Student: How does a binder hold a helical surface where aromatic rings sit among polar and positively charged side chains?

Tutor: It has to cover the rings without leaving polar groups buried and unpaired. Here that surface belongs to a transcriptional regulator, a DauR-like HTH domain-containing protein, and the binder is a nanobody. All the structures and outcomes we discuss are model predictions, untested by experiment.

Student: These are the sequences, numbered sequentially along each chain rather than by an antibody scheme.

Target: MTAPADHPLVSAVKPLVDAMGAELVGPELAEPDDVVLAWEGEDVIAVRLPQLSDSLDHILAALERRHGMPLAGLDRKAKQSVVRSLEARGAFAVRHGVETVAGALGVSRFTVYNYLNREHAAKGE

Starting nanobody: QVQLVETGGGLVQPGGSLKLSCAASGSTLRNYLVGWYRQAPGKQRELVATMKLTVSIISEDSVKGRFTISRDNAKNTVYLQMNSLKPEDTAVYYCNAELDEDGNYNYWGQGTQVTVSS

Predicted structure:
């Protein structure tokens, strides 16, 4: 990384980058799909967005840290909220996403579909 | 008790479209988790799309944006609309219906061949 570590822009975006599971890379190392951030006309840093399929386990681990316990131990209402959050992040578009989430929550695939149907009914009305 | 019959397969040129149908008899599919699977020669059967009530999921990245699962409860029929077909879509397509996690109500059709060739 060749960008100054203490640049104000880097400090400002780091909490967001960390929260979304992205990566900061030097602007000279930026690839076409990276988001280059500039300050006063000069490139300062680039943000490399994660591949969703590579990050599902990361997202699940972050949710466990937020709840302070394994997702399988959550009550039903909390599990439904987790499914809502995961759908918003595209977890169910990931190959085997339904099975992976079901395993982490300690529920069947059918329960995950039931939670998703409940969320879709709430949105569509 | 439930019979599933797939129709609509055939030979089609690359870029073409097909609509597969899975007609059920013996019980309504309304509350079933329904899905389409495919198996190409020499490969394992893979999940393509699933649907339960109003939620549908396309499970195979290579078909996203090209395939759509839908259902008509009045006709007790599940559909797979396949657009922009490619040679790699060549496979036998199977319809599946599963009622619950107990496994007592898990039904498969006989399959329908889809061949995408010049």
């Amino acid at each position: 990384m060749t960008a100054p570590a203490d640049h104000p822009l880097v400090s400002a975006v780091k909490p967001l980058v960390d929260a979304m599971g992205a990566e900061l890379v030097g602007p000279e190392l930026a690839e076409p799909d990276d988001v280059v951030l500039a300050w006063e006309g000069e490139d300062v840093i680039a943000v490399r967005l994660p591949q969703l399929s590579d990050s599902l386990d990361h997202i699940l681990a972050a949710l466990e840290r937020r709840h302070g316990m394994p997702l399988a131990g959550l009550d039903r209402k909390a599990k439904q909220s987790v499914v809502r959050s995961l759908e918003a992040r595209g977890a169910f578009a990931v190959r085997h996403g339904v099975e992976t989430v079901a395993g982490a929550l300690g529920v069947s695939r059918f329960t995950v579909y039931n939670y998703l149907n409940r969320e879709h009914a709430a949105k569509g009305e | 008790q439930v019979q599933l019959v797939e129709t609509g397969g055939g030979l089609v040129q690359p870029g073409g479209s097909l609509k597969l149908s899975c007609a059920a008899s013996g019980s309504t599919l309304r509350n079933y988790l329904v899905g389409w699977y495919r198996q190409a020669p020499g490969k394992q059967r893979e999940l393509v799309a699933t649907m339960k009530l109003t939620v549908s999921i396309i499970s195979e990245d290579s078909v996203k944006g090209r395939f759509t699962i839908s259902r008509d409860n009045a006709k007790n029929t599940v559909y797979l609309q396949m657009n922009s077909l490619k040679p790699e879509d060549t496979a036998v397509y199977y319809c599946n219906a599963e009622l619950d996690e107990d496994g007592n109500y898990n039904y498969w059709g006989q399959g329908t061949q889809v061949t995408v060739s010049s």

Where do they meet?

Tutor: The nanobody's CDR2 lies along the target's Phe92, Tyr113 and Asn117. Leu33 in CDR1 meets target Phe110 and Tyr113, while CDR3 reaches Ser108, Arg109 and Phe110. Substitutions are always in the nanobody, and each variant is compared with the parent sequence, the best design up to that point.

Student: What happens with Val55 to Trp in CDR2 and Glu98 to Leu in CDR3?

Tutor: Predicted affinity is lower. In the parent, Val55 nestles among target Tyr113, Leu116, Asn117 and His120, and Glu98 forms a salt bridge with target Arg109. The variant has no reliable placement, so its contacts are unknown. Tryptophan may be too bulky and leucine cannot pair with a charge, but either could be responsible.

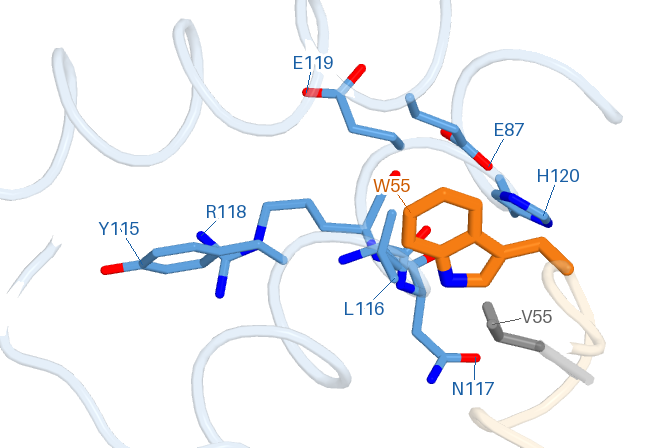
Val55 to Trp, overlaid on the parent's pose near Leu116, Asn117 and His120, with the old side chain gray, the new one orange and target residues blue. Throughout, dashed lines are the polar contacts of just the one model drawn; the description keeps to bonds found in a majority of the models.

Student: And Lys52 to Phe with Leu53 to Lys, both in CDR2?

Tutor: Predicted binding is improved, and both substitutions enter the parent sequence. Lys52 lies against target Tyr113 and hydrogen-bonds to Asn114. Phenylalanine gives up that bond but contacts both Phe110 and Tyr113, keeping the backbone hydrogen bond to Asn117. Lys53 only grazes Asn117, where leucine rests against it, and Val55 loses contact with Tyr113. A ring among rings is a plausible source of the gain, though this pair cannot establish it.

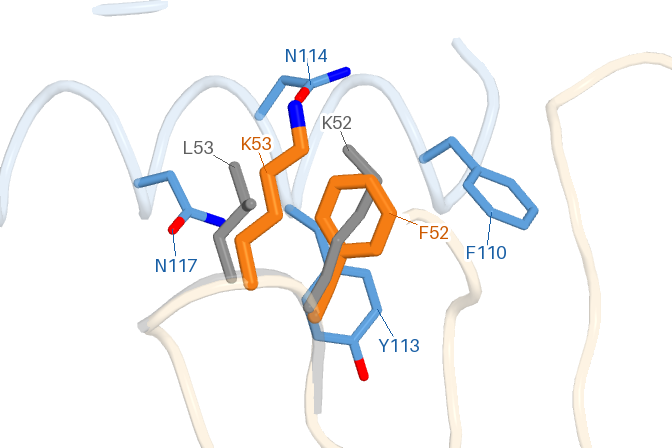
Lys52 to Phe and Leu53 to Lys, with target Phe110, Tyr113, Asn114 and Asn117.

Student: What about Val55 to Thr with Leu99 to Ile in CDR3?

Tutor: This variant is less likely to bind, by the model. The parent's Val55 sits against target Leu116, Asn117 and His120, while Leu99 just brushes Phe110. Threonine has valine's shape but puts a hydroxyl in place of a methyl, which might be unwelcome beside Leu116. With no dependable pose and two substitutions, that remains a guess.

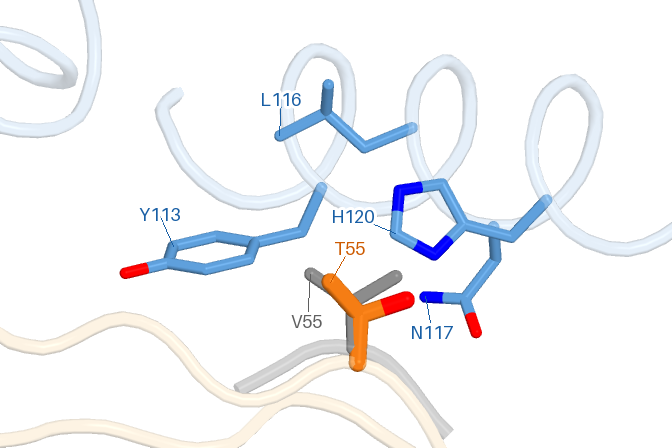
Val55 to Thr, overlaid on the parent's pose beside target Tyr113, Leu116, Asn117 and His120.

Student: What does Thr54 to Ile do by itself?

Tutor: Computed binding goes up, so Ile54 is carried forward. This CDR2 position loses a side-chain hydrogen bond to target Asn117, keeps the backbone one, and now leans against His120 and Ala121. Covering more of the helix with hydrocarbon seems worth more than the hydroxyl's bond. Elsewhere, the nanobody's Glu101 gains a salt bridge and a hydrogen bond with target Arg109, which may contribute.

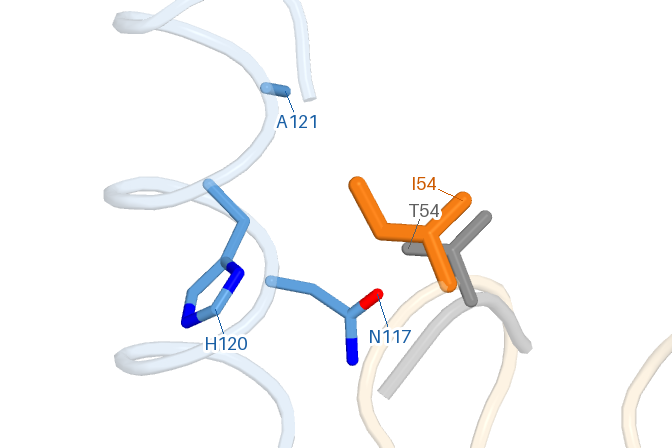
Thr54 to Ile, with target Asn117, His120 and Ala121.

Student: How about Ile57 to Leu in CDR2 with Asn104 to Pro in CDR3?

Tutor: The pair is predicted to be advantageous and joins the parent sequence. The contacts do not explain why: either side chain at 57 meets target Phe92 and Tyr113, and neither residue at 104 touches the target consistently. Leucine might fit the rings better, or proline might stiffen the loop.

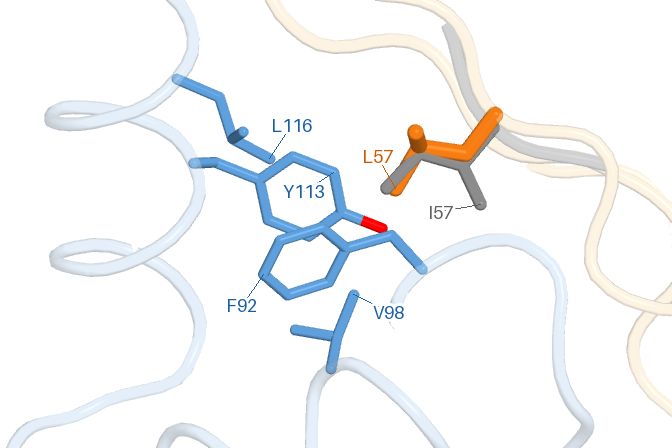
Ile57 to Leu, with target Phe92, Val98, Tyr113 and Leu116.

Student: Suppose we make Phe52 to Leu and, further along CDR2, Ser59 to Phe?

Tutor: Predicted affinity is much lower. Leu52 still reaches target Tyr113 and keeps the backbone bond to Asn117, but loses Phe110. Ser59 only skims the target from Phe92 to Arg95, whereas Phe59 presses against Val98. The loss could come from uncovering Phe110, from fitting a large nonpolar ring at 59, or from both.

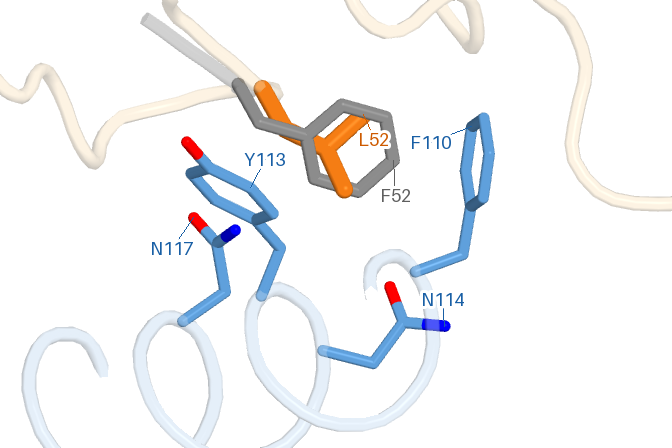
Phe52 to Leu, with target Phe110, Tyr113, Asn114 and Asn117.

Student: What comes of Leu33 to Phe in CDR1 with Thr50 to Asn in CDR2?

Tutor: Computed binding goes down sharply. In the parent, Leu33 contacts target Phe110 and Tyr113, and Thr50 both touches and hydrogen-bonds to Tyr113. The model cannot settle on a pose for the variant. Both substitutions reshape the surroundings of that tyrosine, so I suspect a close fit is disturbed, without knowing which does it.

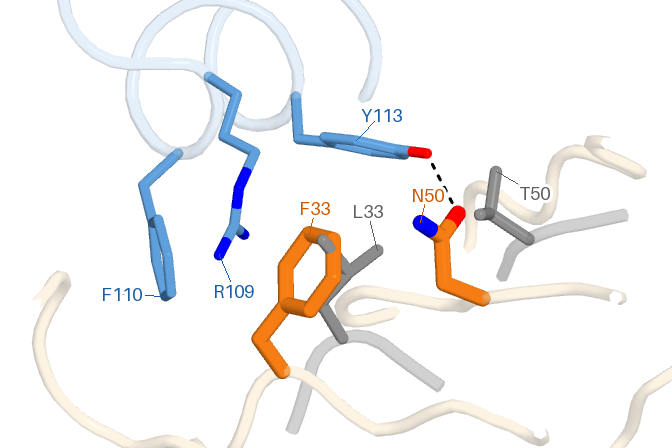
Leu33 to Phe and Thr50 to Asn, with target Arg109, Phe110 and Tyr113.

Student: And Glu101 to Ser, alone in CDR3?

Tutor: Predicted binding is essentially unchanged, and the parent stays. Glu101 touches target Ser108 and Phe110, and makes a salt bridge and a hydrogen bond with Arg109. Serine keeps none of this, although the nanobody's Asp100 now meets Phe110. An exposed salt bridge may add little because water competes for both charges, and Glu98 already offers Arg109 a partner.

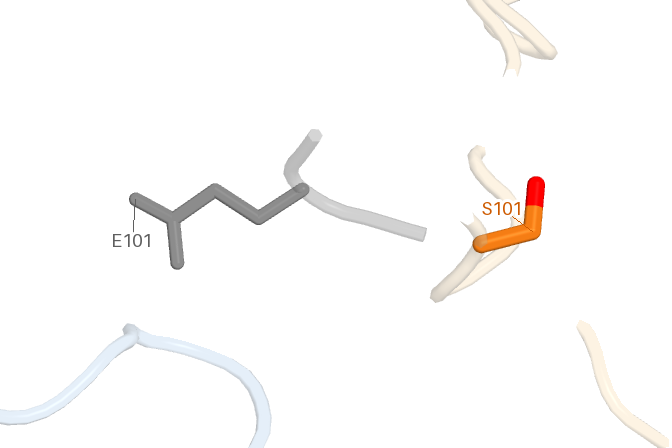
Glu101 to Ser, with the old binder laid onto the new pose and no target residue near enough to draw.

Student: How does Val55 to Leu with Leu57 to Asp fare?

Tutor: It is far less likely to bind, by the model. No trustworthy pose emerges to replace the parent's, where Val55 meets target Leu116, Asn117 and His120, and Leu57 meets Phe92 and Tyr113. Burying a carboxylate against those rings would probably be costly, and the longer side chain at 55 may also fit poorly.

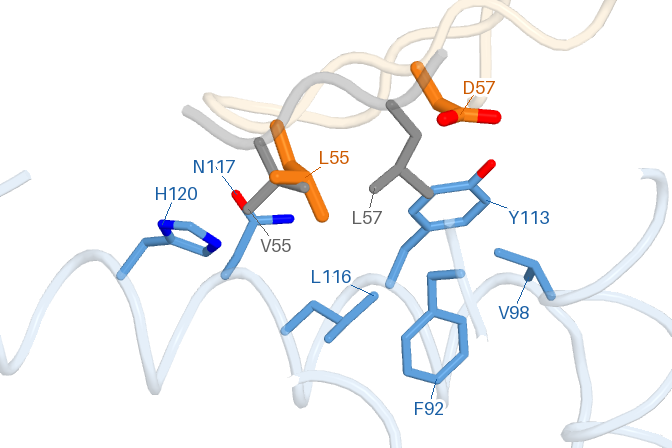
Val55 to Leu and Leu57 to Asp, with target Phe92, Tyr113, Leu116, Asn117 and His120.

Student: What about Arg30 to Glu in CDR1 with Ile54 to Thr?

Tutor: Predicted binding is reduced. Position 30 has no lasting target contact with either charge. Thr54 recovers its side-chain bond to target Asn117 but gives up His120 and Ala121. This mirrors the earlier single substitution and supports isoleucine at 54, though the charge reversal could also matter.

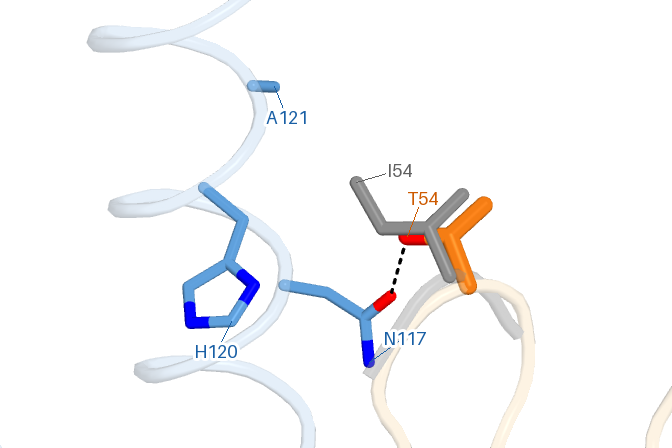
Ile54 to Thr, with target Asn117, His120 and Ala121.

Student: And Phe52 to Tyr with Glu98 to Met?

Tutor: Together they are predicted to be damaging. Tyr52 keeps phenylalanine's contacts with target Phe110, Tyr113 and Asn117. Met98 still touches Phe110 but loses the salt bridge to Arg109, and the nanobody's Glu101 slips off Ser108. The missing charge pair is the most visible explanation, yet tyrosine's added hydroxyl could carry its own cost.

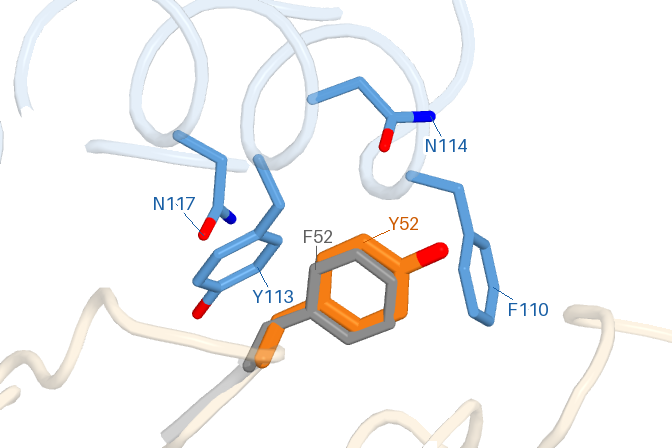
Phe52 to Tyr, with target Phe110, Tyr113, Asn114 and Asn117.

Student: What happens with Leu57 to Thr and Glu101 to Leu?

Tutor: Computed binding drops steeply. Thr57 touches target Tyr113 and gains a hydrogen bond to it, but no longer reaches Phe92. Leu101 loses glutamate's hold on Ser108, Arg109 and Phe110, and the salt bridge from framework Glu46 to target Arg95 disappears. Since serine at 101 sheds the same contacts without penalty, the shorter, polar side chain at 57 is the likelier cause.

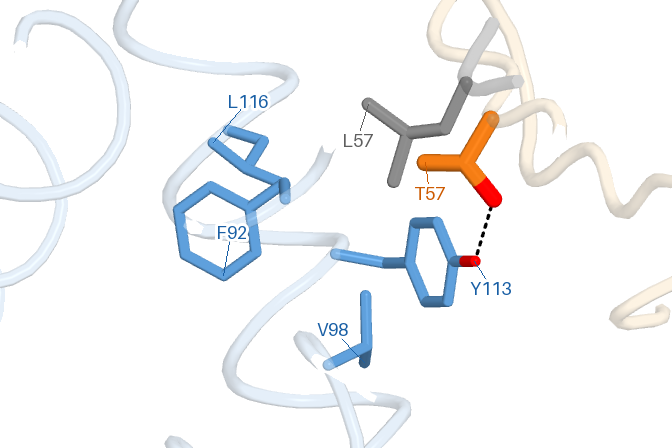
Leu57 to Thr, with target Phe92, Val98, Tyr113 and Leu116.

Student: What does Phe52 to Ser do alone?

Tutor: Predicted affinity is far lower, and this time a single substitution is responsible. The parent's ring spans target Phe110 and Tyr113, while the variant cannot be placed with confidence. Serine is presumably too small and polar to cover that aromatic patch.

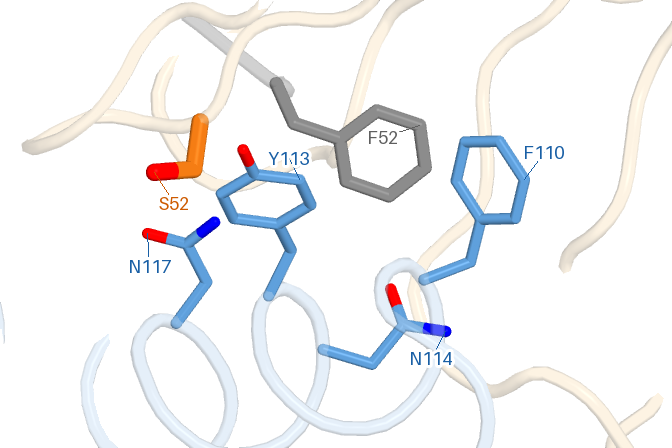
Phe52 to Ser, with target Phe110, Tyr113, Asn114 and Asn117.

Student: And Ser59 to His?

Tutor: The variant is more likely to bind, by the model, and becomes the parent sequence. Where serine makes only glancing contact, His59 hydrogen-bonds to target Tyr113, and its backbone bonds to the backbone of Arg95. These gains apparently outweigh losing the salt bridge between the nanobody's Glu46 and Arg95. Histidine's ring has nitrogens for hydrogen bonding, which the phenylalanine tried here lacks.

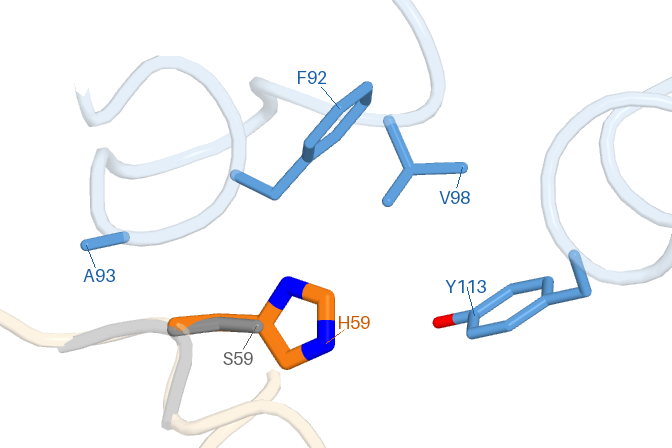
Ser59 to His, with target Phe92, Ala93, Val98 and Tyr113.

Student: What about Ile58 to Leu in CDR2 with Glu101 to Trp?

Tutor: They are predicted to be tolerated, with no clear gain, so neither is kept. Both residues at 58 merely graze target Phe92 and Ala93. Trp101 makes no sustained contact in place of glutamate's with Ser108, Arg109 and Phe110, while the nanobody's Glu46 pairs with Arg95 again. Once more, the contacts at 101 look dispensable.

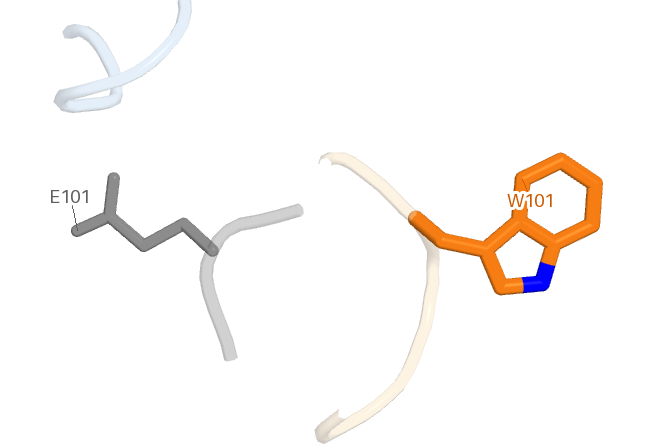
Glu101 to Trp, with the old binder laid onto the new pose and no target residue within drawing range.

Student: Which design comes out best overall?

Tutor: The one carrying Phe52, Lys53, Ile54, Leu57, His59 and Pro104. Its predicted binding is greatly improved over the start, and its interface is modelled with confidence.

Final nanobody: QVQLVETGGGLVQPGGSLKLSCAASGSTLRNYLVGWYRQAPGKQRELVATMFKIVSLIHEDSVKGRFTISRDNAKNTVYLQMNSLKPEDTAVYYCNAELDEDGPYNYWGQGTQVTVSS

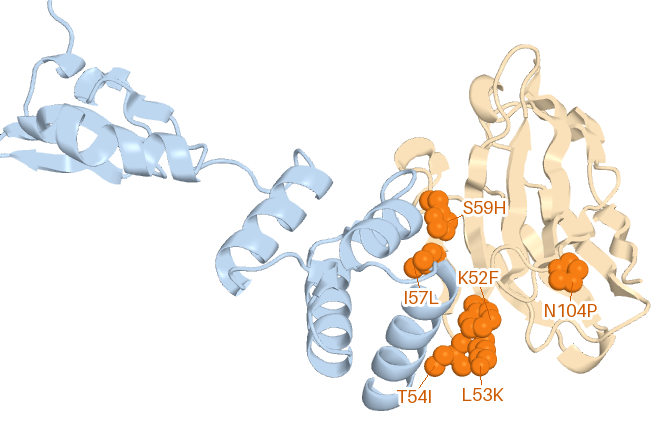
The whole final complex, with the target pale blue, the binder pale orange and side chains that differ from the start as orange spheres.

Student: So what does this target want from a binder?

Tutor: The predictions favor nonpolar cover for its aromatic rings: Phe52 over target Phe110 and Tyr113, and Leu57 against Phe92 and Tyr113. They also favor Ile54 reaching target His120 and Ala121, backbone hydrogen bonds to Asn117, and His59 bonding to Tyr113 and the Arg95 backbone.

Leu33, Thr50, Val55 and the Glu98 salt bridge to target Arg109 look worth keeping, although each is only ever changed alongside another residue. Position 101 is more forgiving, accepting serine or tryptophan. Avoid a small polar residue at 52, and be wary of polar or charged side chains at 57, or of trading nonpolar contact at 54 or 57 for an extra hydrogen bond.